Student: The target is an acyltransferase from Campylobacterales.

Target sequence: MGEFSHIARNSWLSAFKNTKIEIGTHTRIASNVTMITSNTKSKQDFSKTMERSEGNIMIGDHCWIGVNVYIKEGVTIGNNCIVGANAVVTKNISDNSIVTGVNKIRKKFD

Starting minibinder: MIRLDSKKVIFFLDDGKKLEVPLSEFKSKDAIAIQSNDDGKLTLQNPDGERITFLYEDGEYKRL

A model of the two together, with the target as the first chain:
């Protein structure tokens, strides 16, 4: 039942210390998807510090993540979601959503 | 279900079994590429090109 979650070629996952990436069941991750649980904080003076933001990445069950998608640290994607190719996911996505572009979200069903 | 932390990746299989692969199996970097195919093969690769491949047979993954 959960055996059909899989990741296509050239998708890179990196979990930093004290973080994790979880992918649910019956979820398909297409090619060239990137999930990294750490990033450099943008609100700082780079001449002085390079502080990082860290957070788990969670993807629920029955999702389809399109090719070349980036998922930001700390993002949770719910169940039964579609993320269109080339999307940059920077915010949490509730169940039953379709995400396109830069976090444009709409309900999958009426 | 797939779970990855800084030390290992775990693939949760049907019937409650799991495949657990320590990232220490790779000489460098904790980032990995994962590819699973409908042909029963599962490949893990690090950025330097080191690969570990498993084949699903008889209810479990066996390292090739």
């Amino acid at each position: 039942m959960g055996e059909f979650s899989h990741i296509a070629r050239n998708s890179w996952l990196s979990a930093f210390k004290n973080t994790k990436i979880e992918i649910g069941t019956h979820t398909r991750i297409a090619s060239n998807v990137t999930m990294i649980t750490s990033n450099t904080k943008s609100k700082q003076d780079f001449s002085k510090t390079m502080e990082r933001s860290e957070g788990n990445i969670m993807i629920g069950d029955h999702c389809w993540i399109g090719v070349n998608v980036y998922i930001k640290e700390g993002v949770t994607i719910g169940n039964n979601c579609i993320v269109g190719a080339n999307a940059v996911v920077t915010k949490n996505i509730s169940d039953n959503s379709i995400v396109t572009g830069v976090n444009k979200i709409r309900k999958k069903f009426d | 279900m797939i779970r990855l932390d800084s030390k290992k990746v775990i693939f949760f299989l049907d019937d409650g079994k799991k495949l657990e692969v320590p990232l220490s199996e790779f000489k460098s970097k904790d980032a990995i590429a994962i590819q699973s195919n409908d042909d029963g093969k599962l490949t893990l690769q690090n950025p330097d090109g080191e690969r570990i491949t498993f084949l699903y047979e008889d209810g479990e993954y066996k390292r090739l």

Nothing here comes from an assay; every structure and every effect on binding is a model's prediction.

Our template, the best design so far, is the starting binder. Does its L4F, I32V, Q35R mutant bind more or less avidly?

Tutor: Far less avidly, by prediction, with no reliable pose. In the template, binder Leu4 lies against target Leu13, Ser14, Ala15 and Ile21, Ile32 pairs backbones with target Leu13, and Gln35 touches target Ala8 and Arg9. Phenylalanine might crowd its site, and arginine might repel Arg9.

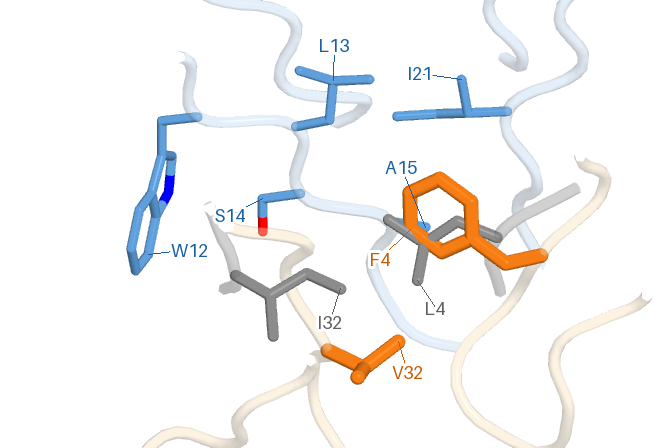
L4F and I32V near target Leu13 and Ile21, with old side chains gray, new ones orange and target residues blue. Each close-up shows one of several predicted models, with close polar atoms joined by dashes; the discussion ignores those that don't recur across predictions.

Student: Does the L23K, Q35I, P47I mutant lose or gain affinity?

Tutor: It loses predicted affinity, and its placement is uncertain. Binder Leu23 has no lasting target contact, but Gln35 meets target Ala8 and Arg9, and Pro47 rests on target Trp12. Any of the substitutions could be responsible.

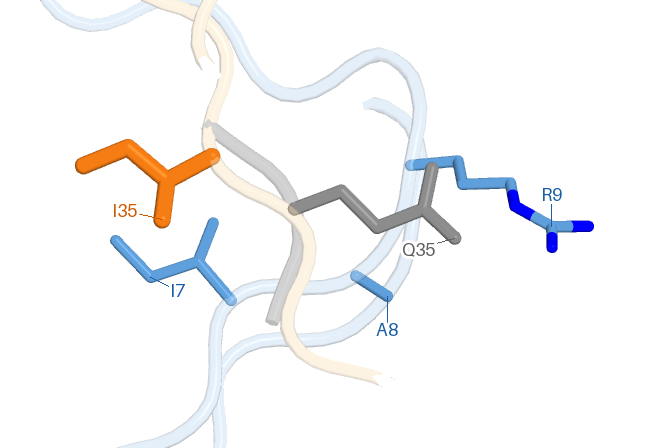
Q35I near target Ile7, Ala8 and Arg9.

Student: Do R3K, L4A and S36Q bring about stronger binding?

Tutor: No, predicted binding weakens, without a dependable pose. The template's Arg3 forms a salt bridge with target Glu22, and its Ser36 hydrogen-bonds to target His6 and Ile7. Lysine keeps the charge with less reach, while alanine removes much of binder Leu4's hydrophobic surface.

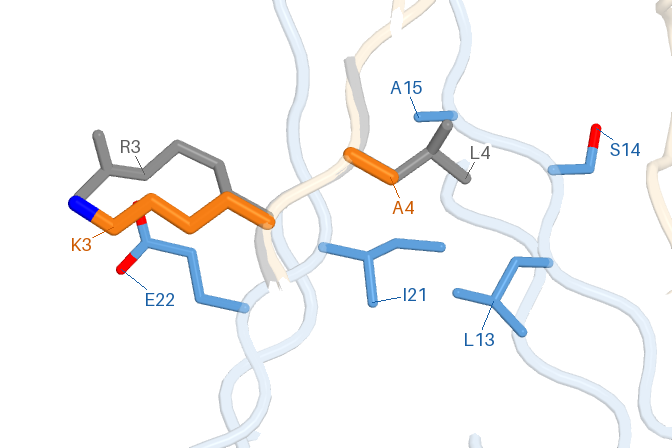
L4A and R3K near target Leu13, Ile21 and Glu22.

Student: How do D5T, A33S and S36T affect the thermodynamic favourability of binding?

Tutor: It goes up in the prediction, making this mutant the template. Binder Ser33 still touches target Trp12 and adds a hydrogen bond to target Ser11's backbone, although binder Ile34 loses its own bond there. Binder Thr36 gives up a hydrogen bond to target His6 but keeps those to Ile7 and reaches Phe4, perhaps through its extra methyl. Position 5 only grazes the target either way.

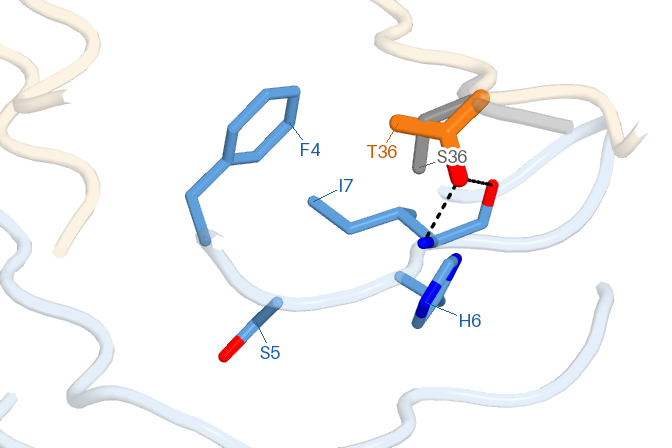
S36T beside target Phe4, His6 and Ile7.

Student: How do I34A, Q35I and N37S alter the interaction?

Tutor: The predicted interaction is greatly diminished, and no pose is trustworthy. In the template, Ile34 leans on target Ile7 and Gln35 on target Arg9, while Asn37 has no steady partner. These substitutions reshape one binder strand together, so their effects can't be separated.

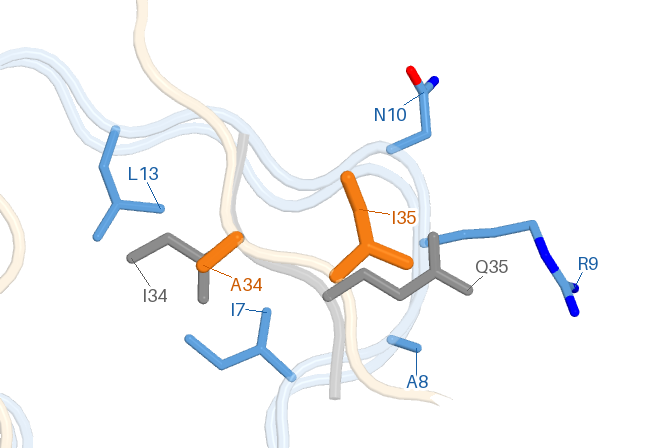
I34A and Q35I laid onto the template's pose, near target Ile7 and Arg9.

Student: Briefly: R3M, L13M, D30E and binding?

Tutor: They badly impair it, the model says, leaving the pose unresolved. Methionine cannot form binder Arg3's salt bridge with target Glu22. Binder Leu13's packing on target Phe4 and Asp30's hydrogen bond with target Ser14 are also at stake.

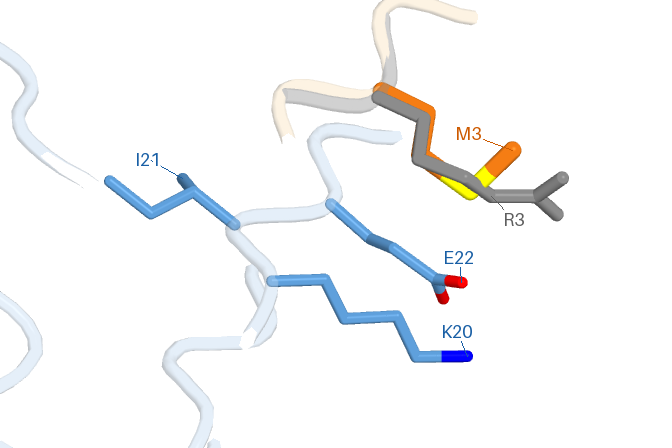
R3M near target Lys20, Ile21 and Glu22.

Student: Does the I2G, I32L, Q45W mutant bind more or less avidly?

Tutor: Much less avidly, as modelled, with no convincing placement. Binder Ile2 and Ile32 pair backbones with target Ile23 and Leu13, respectively. Glycine removes Ile2's packing on target Ile7, and both replacements favor strands less than isoleucine does. Binder Gln45, which only brushes target Trp12, also becomes much bulkier.

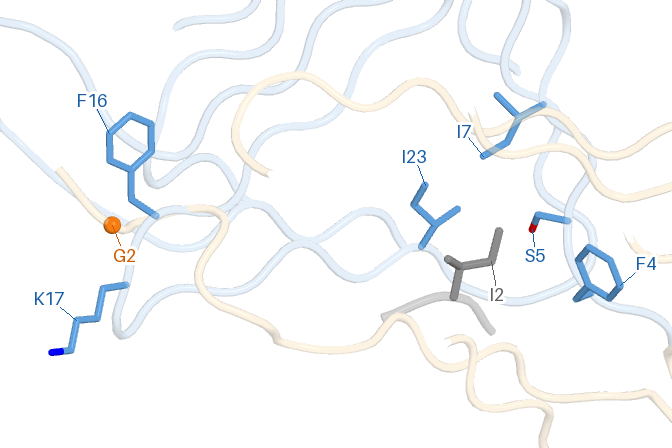
I2G laid onto the template's pose, near target Ile7 and Ile23.

Student: Does the L4I, I34A, Q35I mutant lose or gain affinity?

Tutor: It gains predicted affinity and becomes the template. Binder Ile4 packs more narrowly, on target Leu13, and keeps its backbone bond to target Ile21. Binder positions 34 and 35 trade partners: Ala34 meets target Arg9, while Ile35 packs and pairs backbones with target Ile7. Binder Ser6 also reaches target Phe16, though Ser33 leaves target Trp12. I34A and Q35I fared poorly alongside N37S, so their effect seems to depend on context.

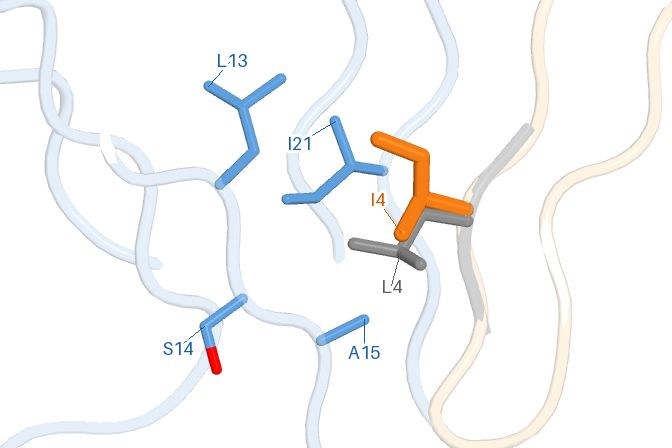
L4I near target Leu13, Ala15 and Ile21.

Student: Do A31D, N46F and P47L strengthen binding?

Tutor: No, predicted binding weakens sharply, and the pose is uncertain. Binder Ala31 and Pro47 both touch target Trp12, whereas Asn46 has no regular contact. Adding charge and bulk around that ring while replacing a rigid proline may be too much at once.

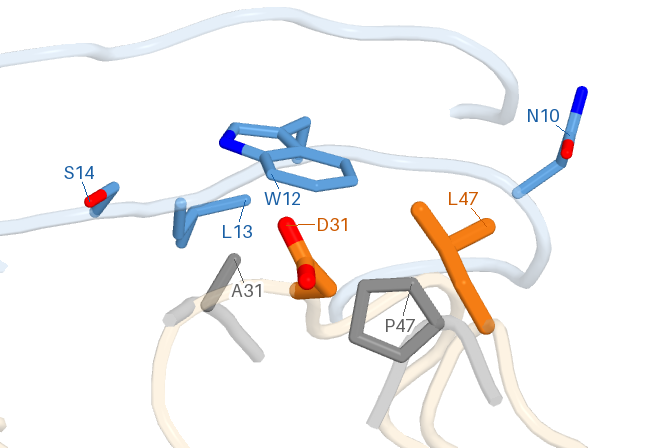
P47L and A31D laid onto the template's pose, near target Trp12 and Ser14.

Student: What do D30N, A31D and N37S do to the favourability of binding?

Tutor: It is essentially unaffected in the prediction, so the template stays. Binder Asp31 hydrogen-bonds to target Trp12 and Ser14, but Asn30 loses the bond to Ser14, and Ser37 loses contact with target Met1. Gains and losses may cancel. Aspartate at 31 can evidently be accommodated.

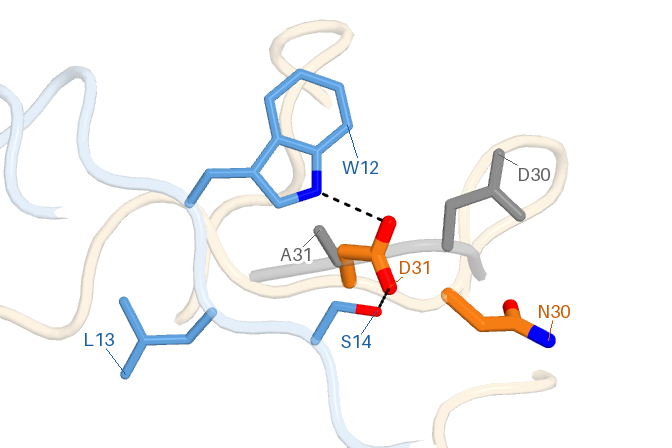
A31D and D30N beside target Trp12 and Ser14.

Student: How do M1N, F12V and D14K alter the interaction?

Tutor: The modelled interaction is diminished. Binder residue 1 moves from target Glu22 to Gly24. Binder Lys14 removes a like-charge pairing with target Glu3, but loses the hydrogen bond and packing there, touching target Met1 and Gly2 instead. Binder residue 12 only skims target Phe4 either way, though shrinking it could disturb the fold.

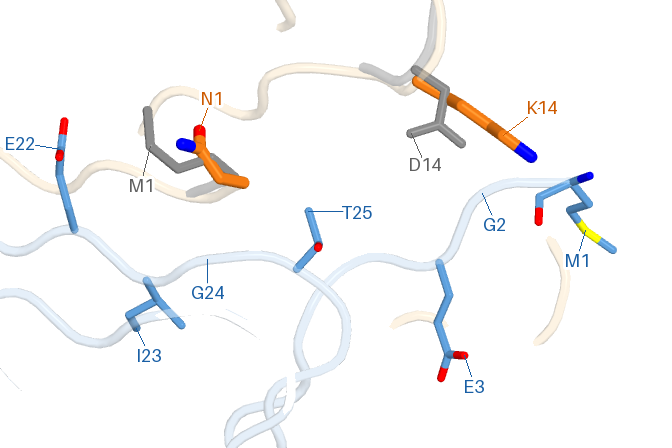
M1N and D14K near target Gly2, Glu3, Glu22 and Gly24.

Student: Briefly: L13Y, Y56F and binding?

Tutor: They improve it, by prediction, and both enter the template. Binder Tyr13 packs on target Phe4 as leucine did, now ring against ring. Binder Ile2 also reaches Phe4, and Asn37 hydrogen-bonds to its backbone. Position 56 makes no steady target contact before or after, so Tyr13 is the likelier contributor, though it isn't tested alone.

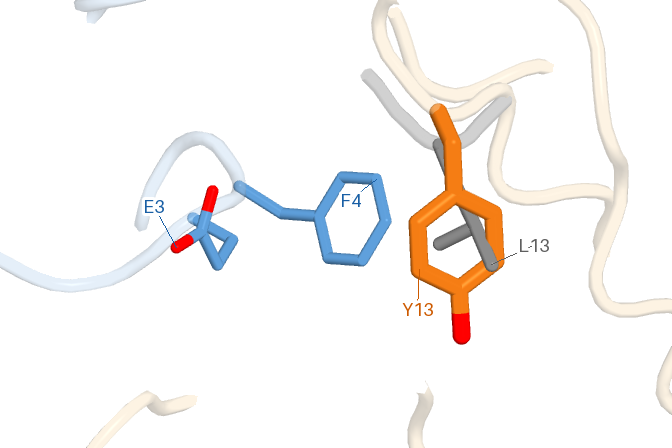
L13Y beside target Glu3 and Phe4.

Student: Does the K7E, N37S mutant bind more or less avidly?

Tutor: Far less avidly, in the model, and the pose shifts. Binder Asn37 packs on target Phe4 and bonds to its backbone; the shorter serine merely grazes target Arg9 and Asn10. Binder Ile2 leaves Phe4 too. N37S was tolerated in a mutant made before that hydrogen bond appeared, which may explain the difference. The charge reversal at binder position 7, away from the interface, could also contribute.

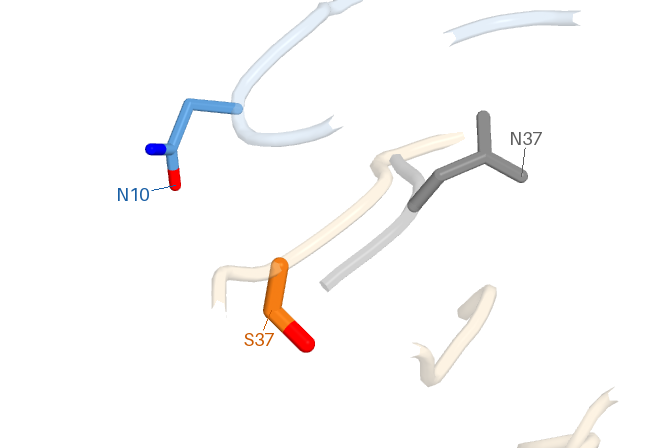
N37S near target Asn10, with the old binder laid onto the new pose.

Student: Does the A31D, G40K, P47L mutant lose or gain affinity?

Tutor: It loses predicted affinity. Binder Asp31 again hydrogen-bonds to target Trp12 and Ser14, Leu47 still touches Trp12, and position 40 stays clear of the target. However, binder Asp30 loses target Ser14, and Ser6 loses target Phe16. Replacing glycine and proline may also strain the binder's loops.

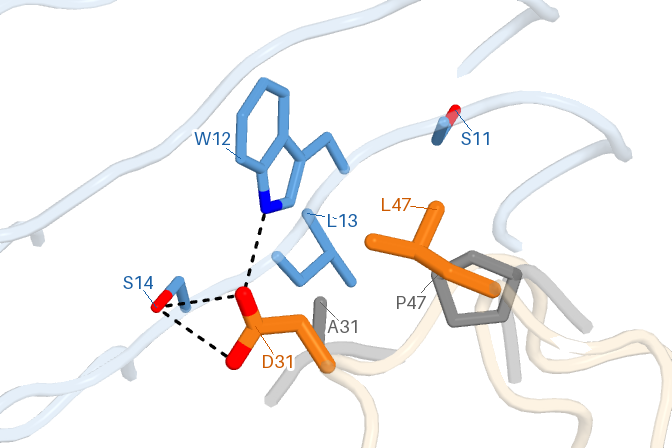
A31D and P47L around target Trp12 and Ser14.

Student: Do F11R and Y61L bring about stronger binding?

Tutor: No, computed binding is much weaker. Both replace binder rings that touch target Phe4. Arg11 still reaches it but Leu61 doesn't, and binder Tyr13's packing and Asn37's hydrogen bond there disappear too. The aromatic residues probably support one another around Phe4.

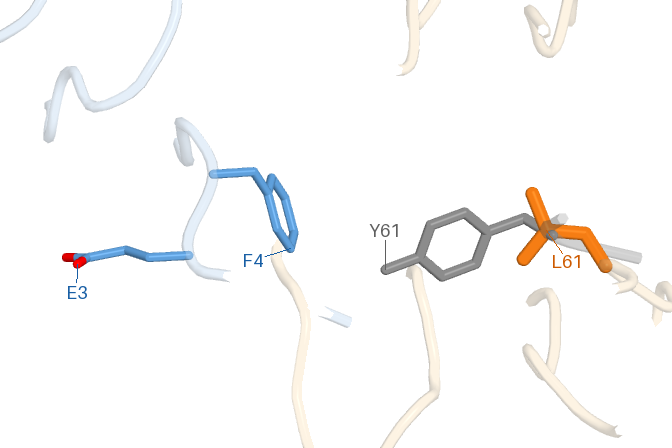
Y61L near target Glu3 and Phe4.

Student: How do A31V, L42V and Y61L affect the favourability of binding?

Tutor: It drops steeply in the prediction. Binder Val31 touches target Ser14 as well as Trp12, but Asp30's bond to Ser14 goes. The smaller binder residues at 42 and 61 both lose target Phe4, again suggesting that this ring needs enclosing.

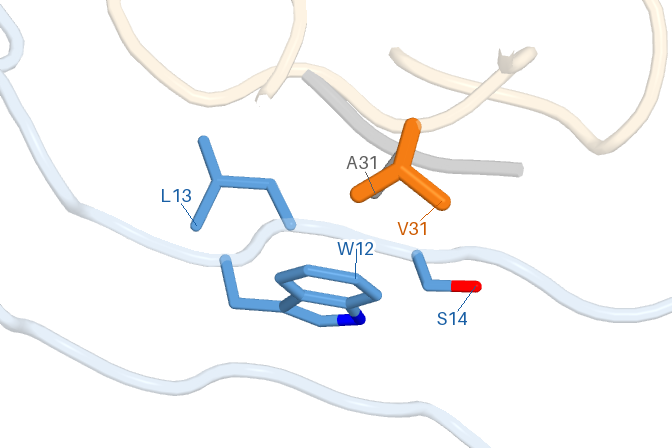
A31V beside target Trp12 and Ser14.

Student: How do I2A, I32M and P47V alter the interaction?

Tutor: The predicted interaction is greatly diminished. Binder Ala2 and Met32 keep their backbone bonds, and Val47 still meets target Trp12. But Ala2 no longer packs on target Phe4 and Ser5, and binder Asp30 and Asn37 lose their hydrogen bonds. Strand pairing alone seems insufficient.

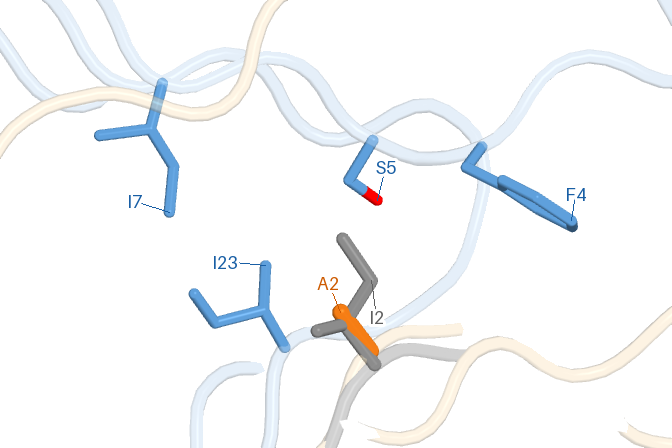
I2A near target Phe4, Ser5 and Ile23.

Student: Which design is best overall?

Tutor: The template carrying L4I, D5T, L13Y, A33S, I34A, Q35I, S36T and Y56F. It is predicted to bind far better than the start, with a confidently modelled interface.

Final sequence: MIRITSKKVIFFYDDGKKLEVPLSEFKSKDAISAITNDDGKLTLQNPDGERITFLFEDGEYKRL

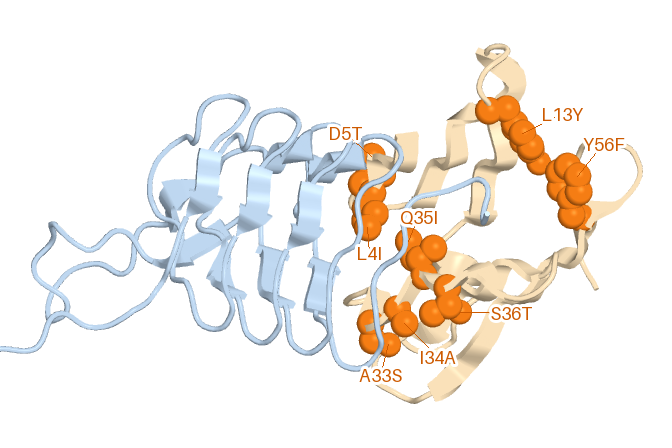
The final complex, with the target pale blue, the binder pale orange and side chains that differ from the start as orange spheres.

Student: So what does this target want from a binder?

Tutor: The predictions favor two strands that pair with its backbone. Binder Ile2 and Ile4 bond to target Ile23 and Ile21, while Ile32, Ser33 and Ile35 bond to target Leu13, Ser11, Asn10 and Ile7. Isoleucine suits these strands, with small side chains at 33 and 34 and threonine at 36 against target His6.

They also favor surrounding target Phe4 with aromatic residues at binder positions 11, 13 and 61, aliphatic ones at 2 and 42, and asparagine at 37 for the backbone hydrogen bond. Binder Arg3 complements target Glu22, Asp30 bonds with target Ser14, and compact Ala31 and Pro47 rest against target Trp12.

They argue against shrinking the side chains around Phe4, removing the charge at binder position 3, or replacing Pro47. Since every mutant combines substitutions, these preferences remain inferences about individual positions.